User: The target is a DUF4142 domain-containing protein from Dactylosporangium: MPTDMPVPTDTATPAPTDSPSDTPAPTDTAASGPLSAQDSAFVLAAGYGGNFEVAAGSLAKARGYSAGVRDFGAKMISDHNRAGTKLSILAKSLGTSTPDLPDSAQQNIINAWSRLEGLLFDCAYVPAEYLDHLGAVALFENEAAHGDNPDLVRFARETLPTLQEHKRMITSALSALDCNG

The starting minibinder is: KKLDVEVYEMPKKEFFKKFGIKSEEELFERFIFPSKDEDDEYEVLIDPSFGSLAFSDKVLFMIIRR

Predicted starting complex, target first:
Amino acid sequence: MPTDMPVPTDTATPAPTDSPSDTPAPTDTAASGPLSAQDSAFVLAAGYGGNFEVAAGSLAKARGYSAGVRDFGAKMISDHNRAGTKLSILAKSLGTSTPDLPDSAQQNIINAWSRLEGLLFDCAYVPAEYLDHLGAVALFENEAAHGDNPDLVRFARETLPTLQEHKRMITSALSALDCNG
Amino acid sequence: KKLDVEVYEMPKKEFFKKFGIKSEEELFERFIFPSKDEDDEYEVLIDPSFGSLAFSDKVLFMIIRR
């Protein structure tokens, strides 16, 4: 005999509709407004990362030994300036701001790269950019999946295709790189 | 000769312990520039943006072989 009737689950009757929202006291932190700690850290990391990519891209455009590295540099300037402008406007609307410069470690890297010439520049720049774009994709994927502010989540999601394109480009540059001469 | 690269991820505390690193400043000083050492056939490079580590307790790094 097939059973025509599932066993009913016993469920509690819903509470009455009066639901005074005595908001449990959140931690009184800088994250109590529109930005969580997750979102605040994303804004800073993405801001610093974009500033780094524009500065490094300017070096690569000017100094890249291969045409692929020079073209990648130009792409970094264009795309990260665009993303950085969108992020800066969004951050301001959320009551915060993005950094104006790369962080101090990133500035040290830019300074060191500024002293490299020829293939030595490509051989420092390309592996570092490959790794950096792996990290950037992970950063934006994390915000798209786990961000709390819907505008930042959307920004991360919409920027990911651009970062994936950069990752493909730098992967090709890494595969073509010959540092022995 | 093309670079032979492998990318790894490990917990930040484990990376610090494995490489004897005492601070984030030392991390960037030692591991943000690949260098060719005549006596060593590989180098270690960390993500120069380090910013991805602000959301994770992990380090993304690369081993580069000649």
């Amino acid at each position: 005999m097939p059973t025509d009737m599932p066993v009913p689950t016993d469920t509690a009757t819903p509470a009455p509709t009066d639901s005074p929202s005595d908001t449990p006291a959140p931690t009184d932190t800088a994250a109590s407004g529109p930005l969580s700690a997750q979102d605040s850290a994303f804004v800073l990391a993405a801001g610093y990362g974009g500033n780094f990519e524009v500065a490094a891209g300017s070096l690569a455009k000017a100094r890249g030994y291969s045409a692929g590295v020079r073209d990648f540099g130009a792409k970094m300037i264009s795309d990260h300036n665009r993303a950085g402008t969108k992020l800066s406007i969004l951050a301001k609307s959320l009551g915060t701001s993005t950094p104006d410069l790369p962080d101090s470690a990133q500035q040290n890297i830019i300074n060191a790269w500024s002293r490299l010439e020829g293939l030595l520049f490509d051989c420092a720049y390309v592996p570092a950019e490959y790794l950096d774009h792996l990290g950037a994709v992970a950063l934006f994927e994390n915000e798209a999946a786990h961000g709390d502010n819907p505008d930042l989540v959307r920004f991360a999601r919409e920027t990911l295709p651009t970062l994936q394109e950069h990752k493909r480009m730098i992967t090709s540059a890494l595969s073509a790189l010959d540092c022995n001469g | 000769k093309k670079l032979d690269v492998e990318v790894y991820e490990m917990p930040k505390k484990e990376f610090f312990k494995k490489f004897g690193i005492k601070s984030e400043e030392e991390l960037f000083e030692r591991f943000i520039f690949p260098s060719k050492d005549e006596d060593d056939e590989y180098e270690v490079l960390i993500d120069p943006s380090f910013g991805s580590l602000a959301f994770s307790d992990k380090v993304l790094f690369m081993i580069i072989r000649r």

Where does it sit?

Expert: On a largely helical surface. Binder strand residues L45, L60 and M62 cover the target's stretch from P127 to L134, the loop holding P48 and S49 meets target D132, and the binder's N-terminus lies near target D178. Every structure and binding outcome here is computed, not measured.

User: Does the binder attach better after D37→E?

Expert: Yes, it is predicted to attach better, and this variant becomes the reference, the design that later mutations build on. Neither side chain touches the target steadily at this strand position. The pose shifts, but the contacts don't explain the gain.

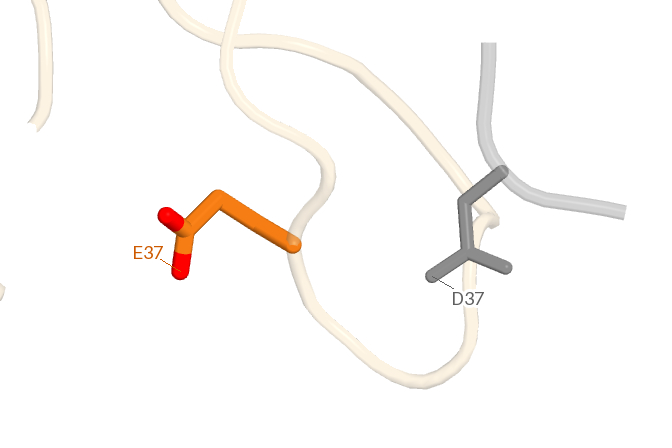
D37→E, with the old side chain gray and the new orange; target residues, blue in close-ups, are too distant to appear. In every panel, a dashed line is a polar contact in that particular model; the text goes by what most predictions agree on, which may be fewer bonds.

User: Is the effect of L45→G on affinity positive, negative or null?

Expert: Strongly negative in the prediction. Leucine rests against target P127, A128 and L131, whereas glycine only grazes L131. The pose shifts and binder I64 reaches P127, apparently a poor substitute for the lost hydrophobic packing.

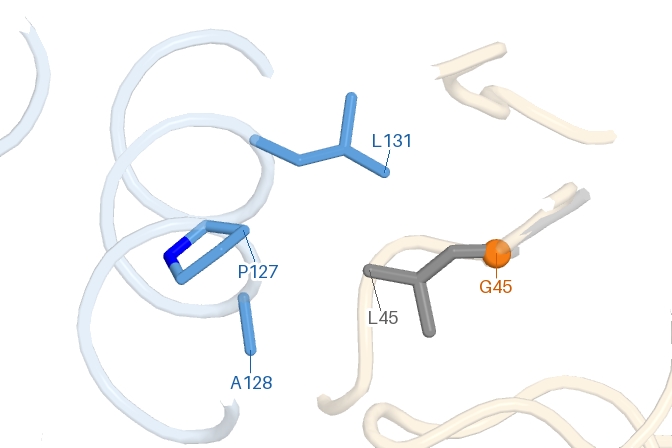
L45→G with target P127, A128 and L131.

User: I only have budget for variants that improve binding. Does P48→H qualify?

Expert: It doesn't; predicted binding drops sharply. Proline fits against target F52, I109, A128 and D132. Histidine keeps only I109 and adds a backbone hydrogen bond to target Q106, as the binder shifts. The compact proline ring probably both fills this spot and shapes the loop.

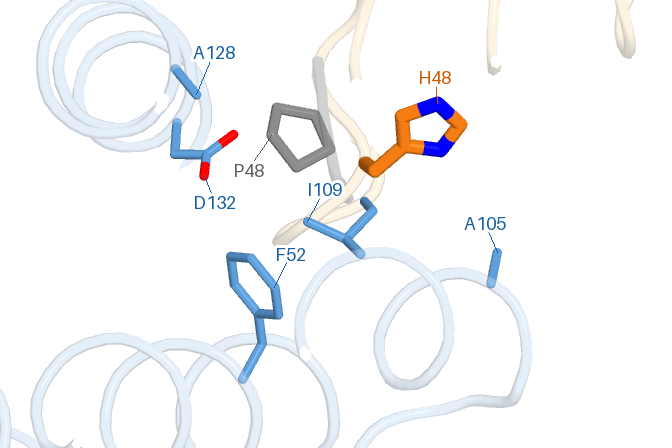
P48→H with target F52, A105, I109, A128 and D132.

User: Does L45→I make it attach better?

Expert: No, far less well in the model. Isoleucine gives up leucine's packing on target P127 and A128 and merely brushes L131, and the pose moves. The two are the same size, so branching next to the backbone may be the problem.

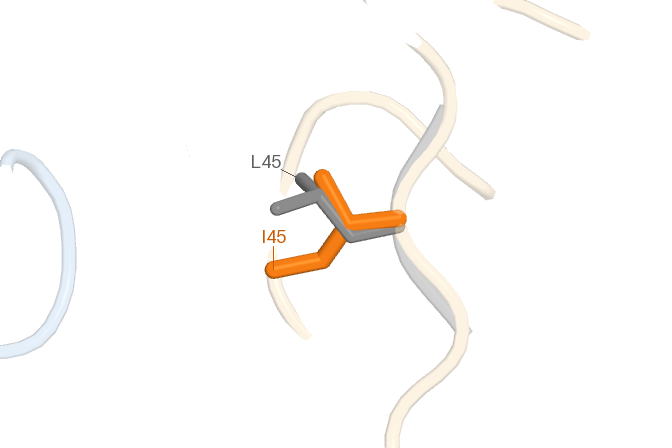
L45→I, with no target residue near enough to draw.

User: Which way does F55→G move affinity?

Expert: Steeply down, by prediction. This helix phenylalanine leans on target A41, while glycine has no steady contact. The binder shifts and its L45 leaves target L131. Glycine removes a nonpolar surface and may also loosen the helix.

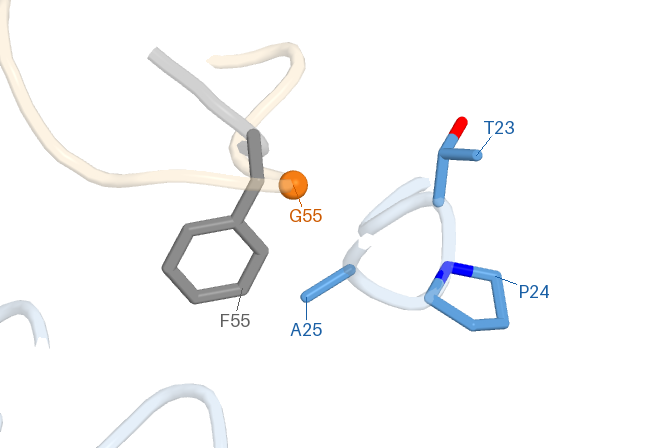
F55→G with target T23, P24 and A25.

User: Does F28→K earn a place in my budget?

Expert: It does; predicted binding rises, and the reference now carries D37→E and F28→K. Lysine keeps the helix's contact with target A105 and adds a backbone hydrogen bond to target N108. As the pose shifts, binder F31 takes over target I109 and A112 from I32 and F33, and binder R66 forms a backbone hydrogen bond with target N180. The gain may come from this overall reseating.

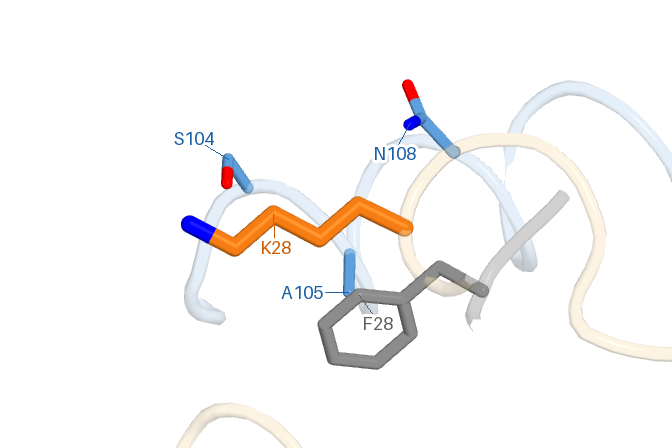
F28→K with target S104, A105 and N108.

User: Is attachment better with V5→R?

Expert: No, it is predicted to be much worse. Valine, on the first strand, only skims target L174, and with arginine no reliable pose emerges. A long, charged side chain may not suit this nonpolar neighborhood.

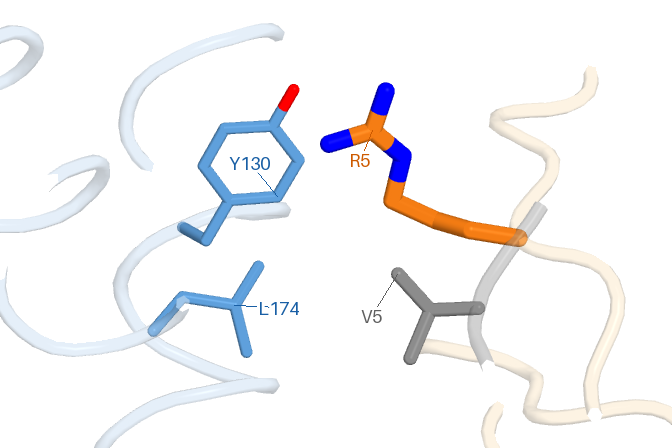
V5→R with target Y130 and L174.

User: Is L45→V positive, negative or null?

Expert: Heavily negative, as computed. Valine still touches target A128 but loses P127 and L131. Together with glycine and isoleucine, this suggests that the patch needs leucine's particular reach and shape.

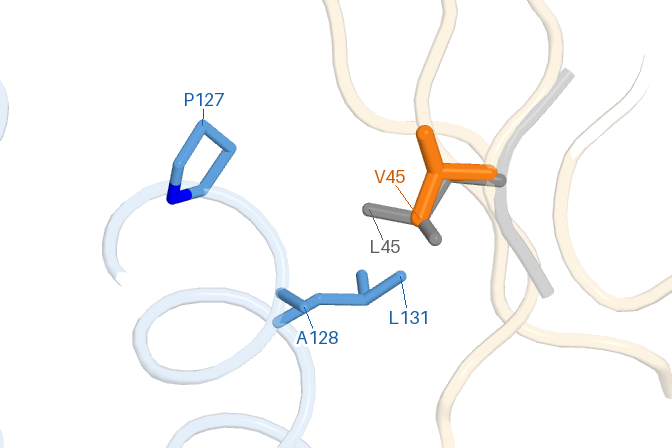
L45→V with target P127, A128 and L131.

User: Does R66→F qualify as an improvement?

Expert: It doesn't; expected binding falls a long way. The C-terminal arginine has a backbone hydrogen bond with target N180, and the phenylalanine variant has no dependable pose. That bond alone hardly explains so large a loss.

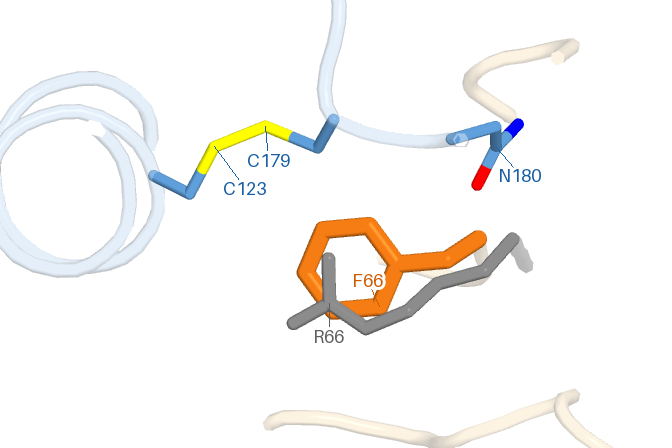
R66→F with target C123, C179 and N180.

User: Does the binder hold on better after D40→E?

Expert: No, about as before in the model, so D40 stays. This strand aspartate hydrogen-bonds to the backbone of target M1, while glutamate makes no lasting contact. Binder R66 also lets go of target N180, so both bonds seem dispensable.

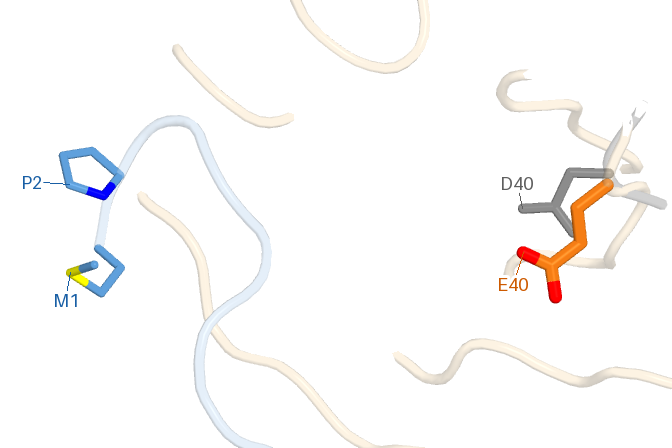
D40→E with target M1 and P2.

User: What is the effect of S52→Y on affinity?

Expert: Positive, by prediction, and it joins the reference. The helix serine touches target Y48 and hydrogen-bonds to target D103. Tyrosine instead lies on target G135 and A138, whose small size plausibly leaves room for a ring. Binder S49 gains a backbone hydrogen bond to target Q106, while binder K28 loses target A105 and N108.

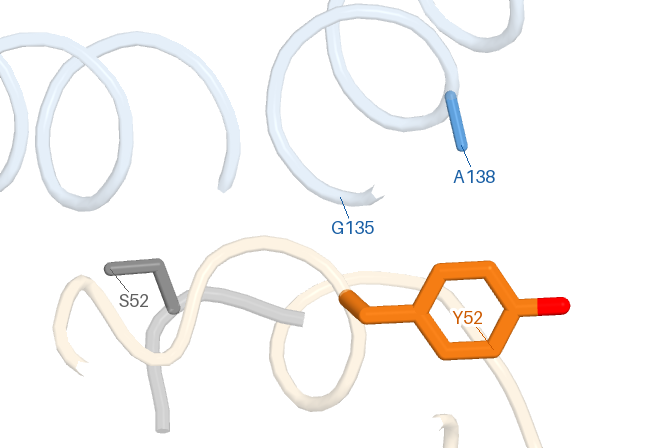
S52→Y with target G135 and A138.

User: Is P48→E worth my budget?

Expert: It isn't; modelled binding plunges. Glutamate trades proline's packing on target F52, A128 and D132 for a backbone hydrogen bond to target Q106, and binder S49 loses its backbone bond to D132. Charge repulsion may contribute, but histidine fares badly too, which points to the loss of proline itself.

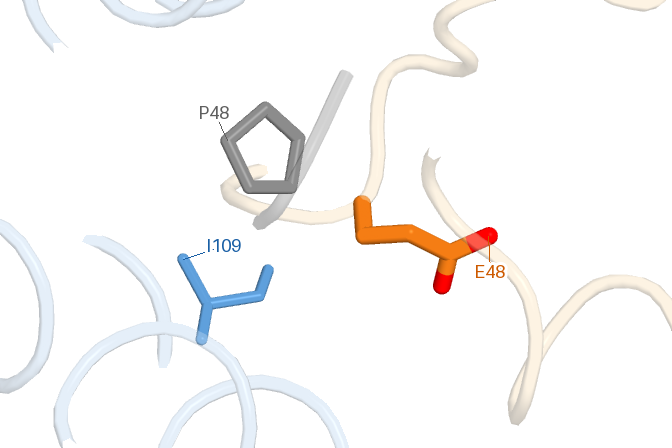
P48→E with target I109.

User: Does F31→Y improve attachment?

Expert: No, it is predicted to be about the same, and the reference keeps F31. Both rings at this loop position sit on target I109. Tyrosine adds a hydrogen bond to target W113, perhaps only repaying the cost of taking its hydroxyl out of water.

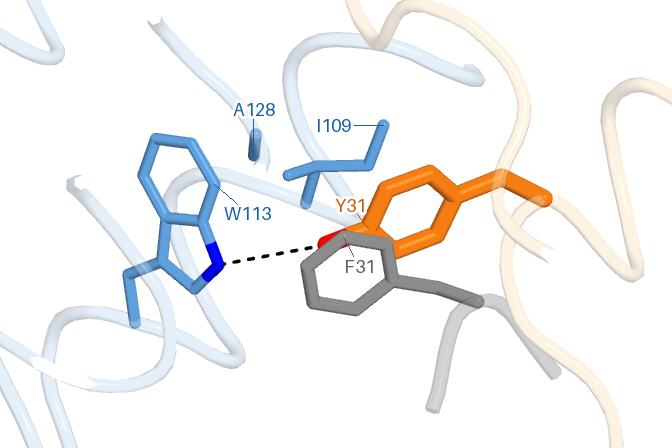
F31→Y with target I109, W113 and A128.

User: And is F31→R positive, negative or null?

Expert: Negative, according to the prediction. Arginine leaves target I109 to touch A105 and form a salt bridge with D103, while binder P48 loses target A128. The charge pair seems to be worth less than a ring covering I109.

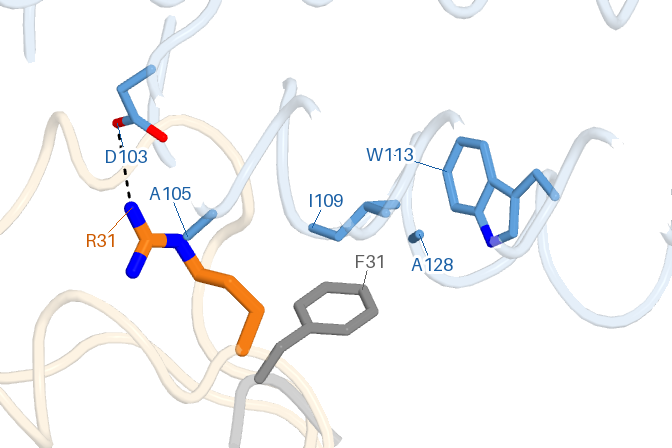
F31→R with target D103, A105, I109, W113 and A128.

User: Does F55→D make the cut?

Expert: It doesn't; computed binding is far weaker. In the current reference, phenylalanine covers target A138, L139 and N142. Aspartate makes no steady contact, and the pose shifts. As with glycine, the likely cost is losing a large hydrophobic side chain.

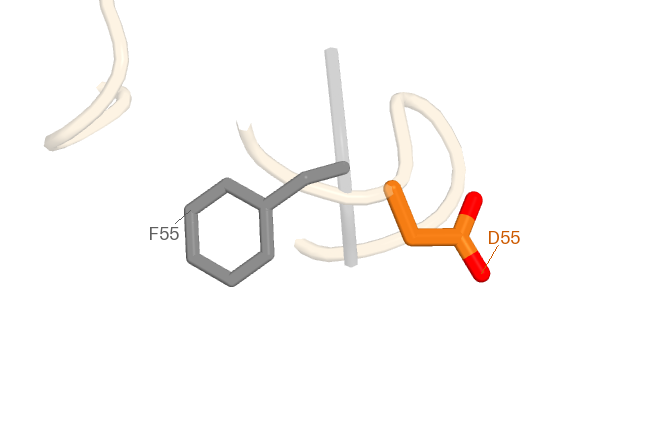
F55→D, with no target residue near enough to draw.

User: Does it attach better with K1→N?

Expert: No, predicted attachment is much as before, so K1 stays. Lysine has a backbone hydrogen bond with target D178 and rests on N180, whereas asparagine only brushes D178, C179 and N180. These contacts at the binder's tip appear to contribute little.

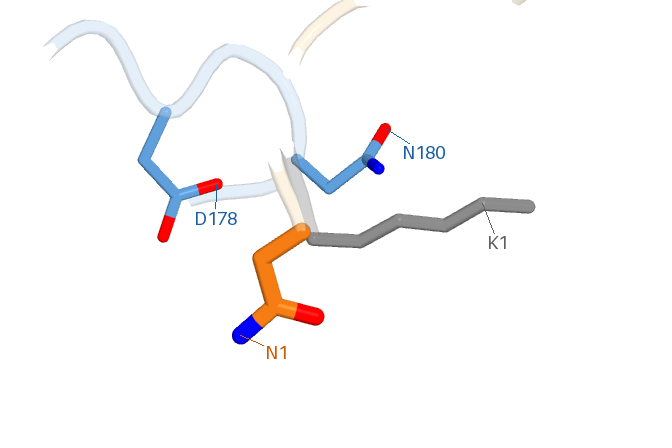
K1→N with target D178 and N180.

User: What does S49→Y do to affinity?

Expert: The predicted effect is strongly negative. Serine hydrogen-bonds to target D132 and has backbone bonds with D132 and Q106. Tyrosine gives these up to lie against target A45, Y48, D103 and Q106, hydrogen-bonding to D103, while binder Y52 loses target G135. The ring is probably too bulky for serine's place in the loop.

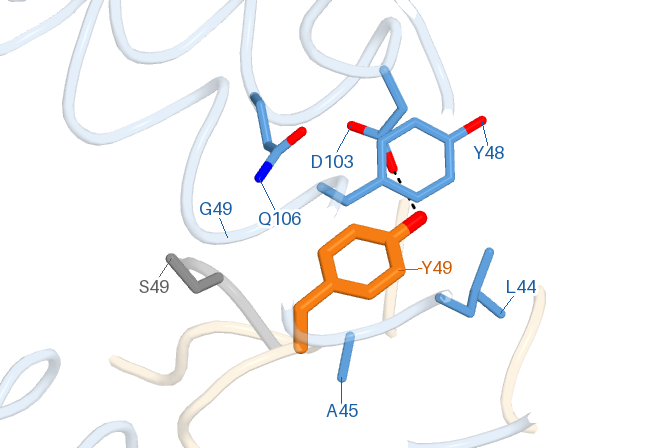
S49→Y with target L44, A45, Y48, G49, D103 and Q106.

User: Which design comes out best overall?

Expert: The one carrying D37→E, F28→K and S52→Y. It has a confidently modelled interface and is predicted to bind far better than the start.

Its sequence is: KKLDVEVYEMPKKEFFKKFGIKSEEELKERFIFPSKEEDDEYEVLIDPSFGYLAFSDKVLFMIIRR

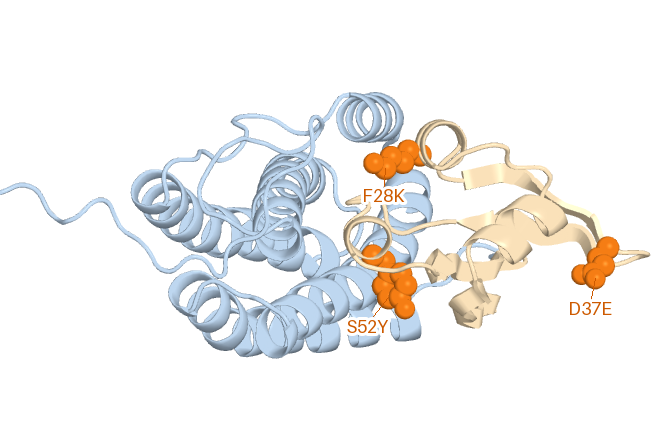
The final complex, with the target pale blue, the binder pale orange and the mutated side chains as orange spheres.

User: So what does this target want from a binder?

Expert: The predictions favor hydrophobic cover over target P127, A128, L131 and L134. Binder position 45 does best as leucine, with V7, L60 and M62 completing that surface. In the neighboring loop, they favor proline at 48 against target F52 and A128, and a small serine at 49 bonding to target D132. Aromatic rings suit binder position 31 on target I109, position 52 over target G135 and A138, and position 55 beside target L139.

They also favor keeping E37, K28, V5 and R66 in the binder, though the final contacts don't show why, while positions 1 and 40 tolerate the mutations tried. They argue against shortening or rebranching L45, replacing P48, adding bulk at 49, removing the ring at 31 or 55, and generally giving up close nonpolar packing for an isolated hydrogen bond or salt bridge.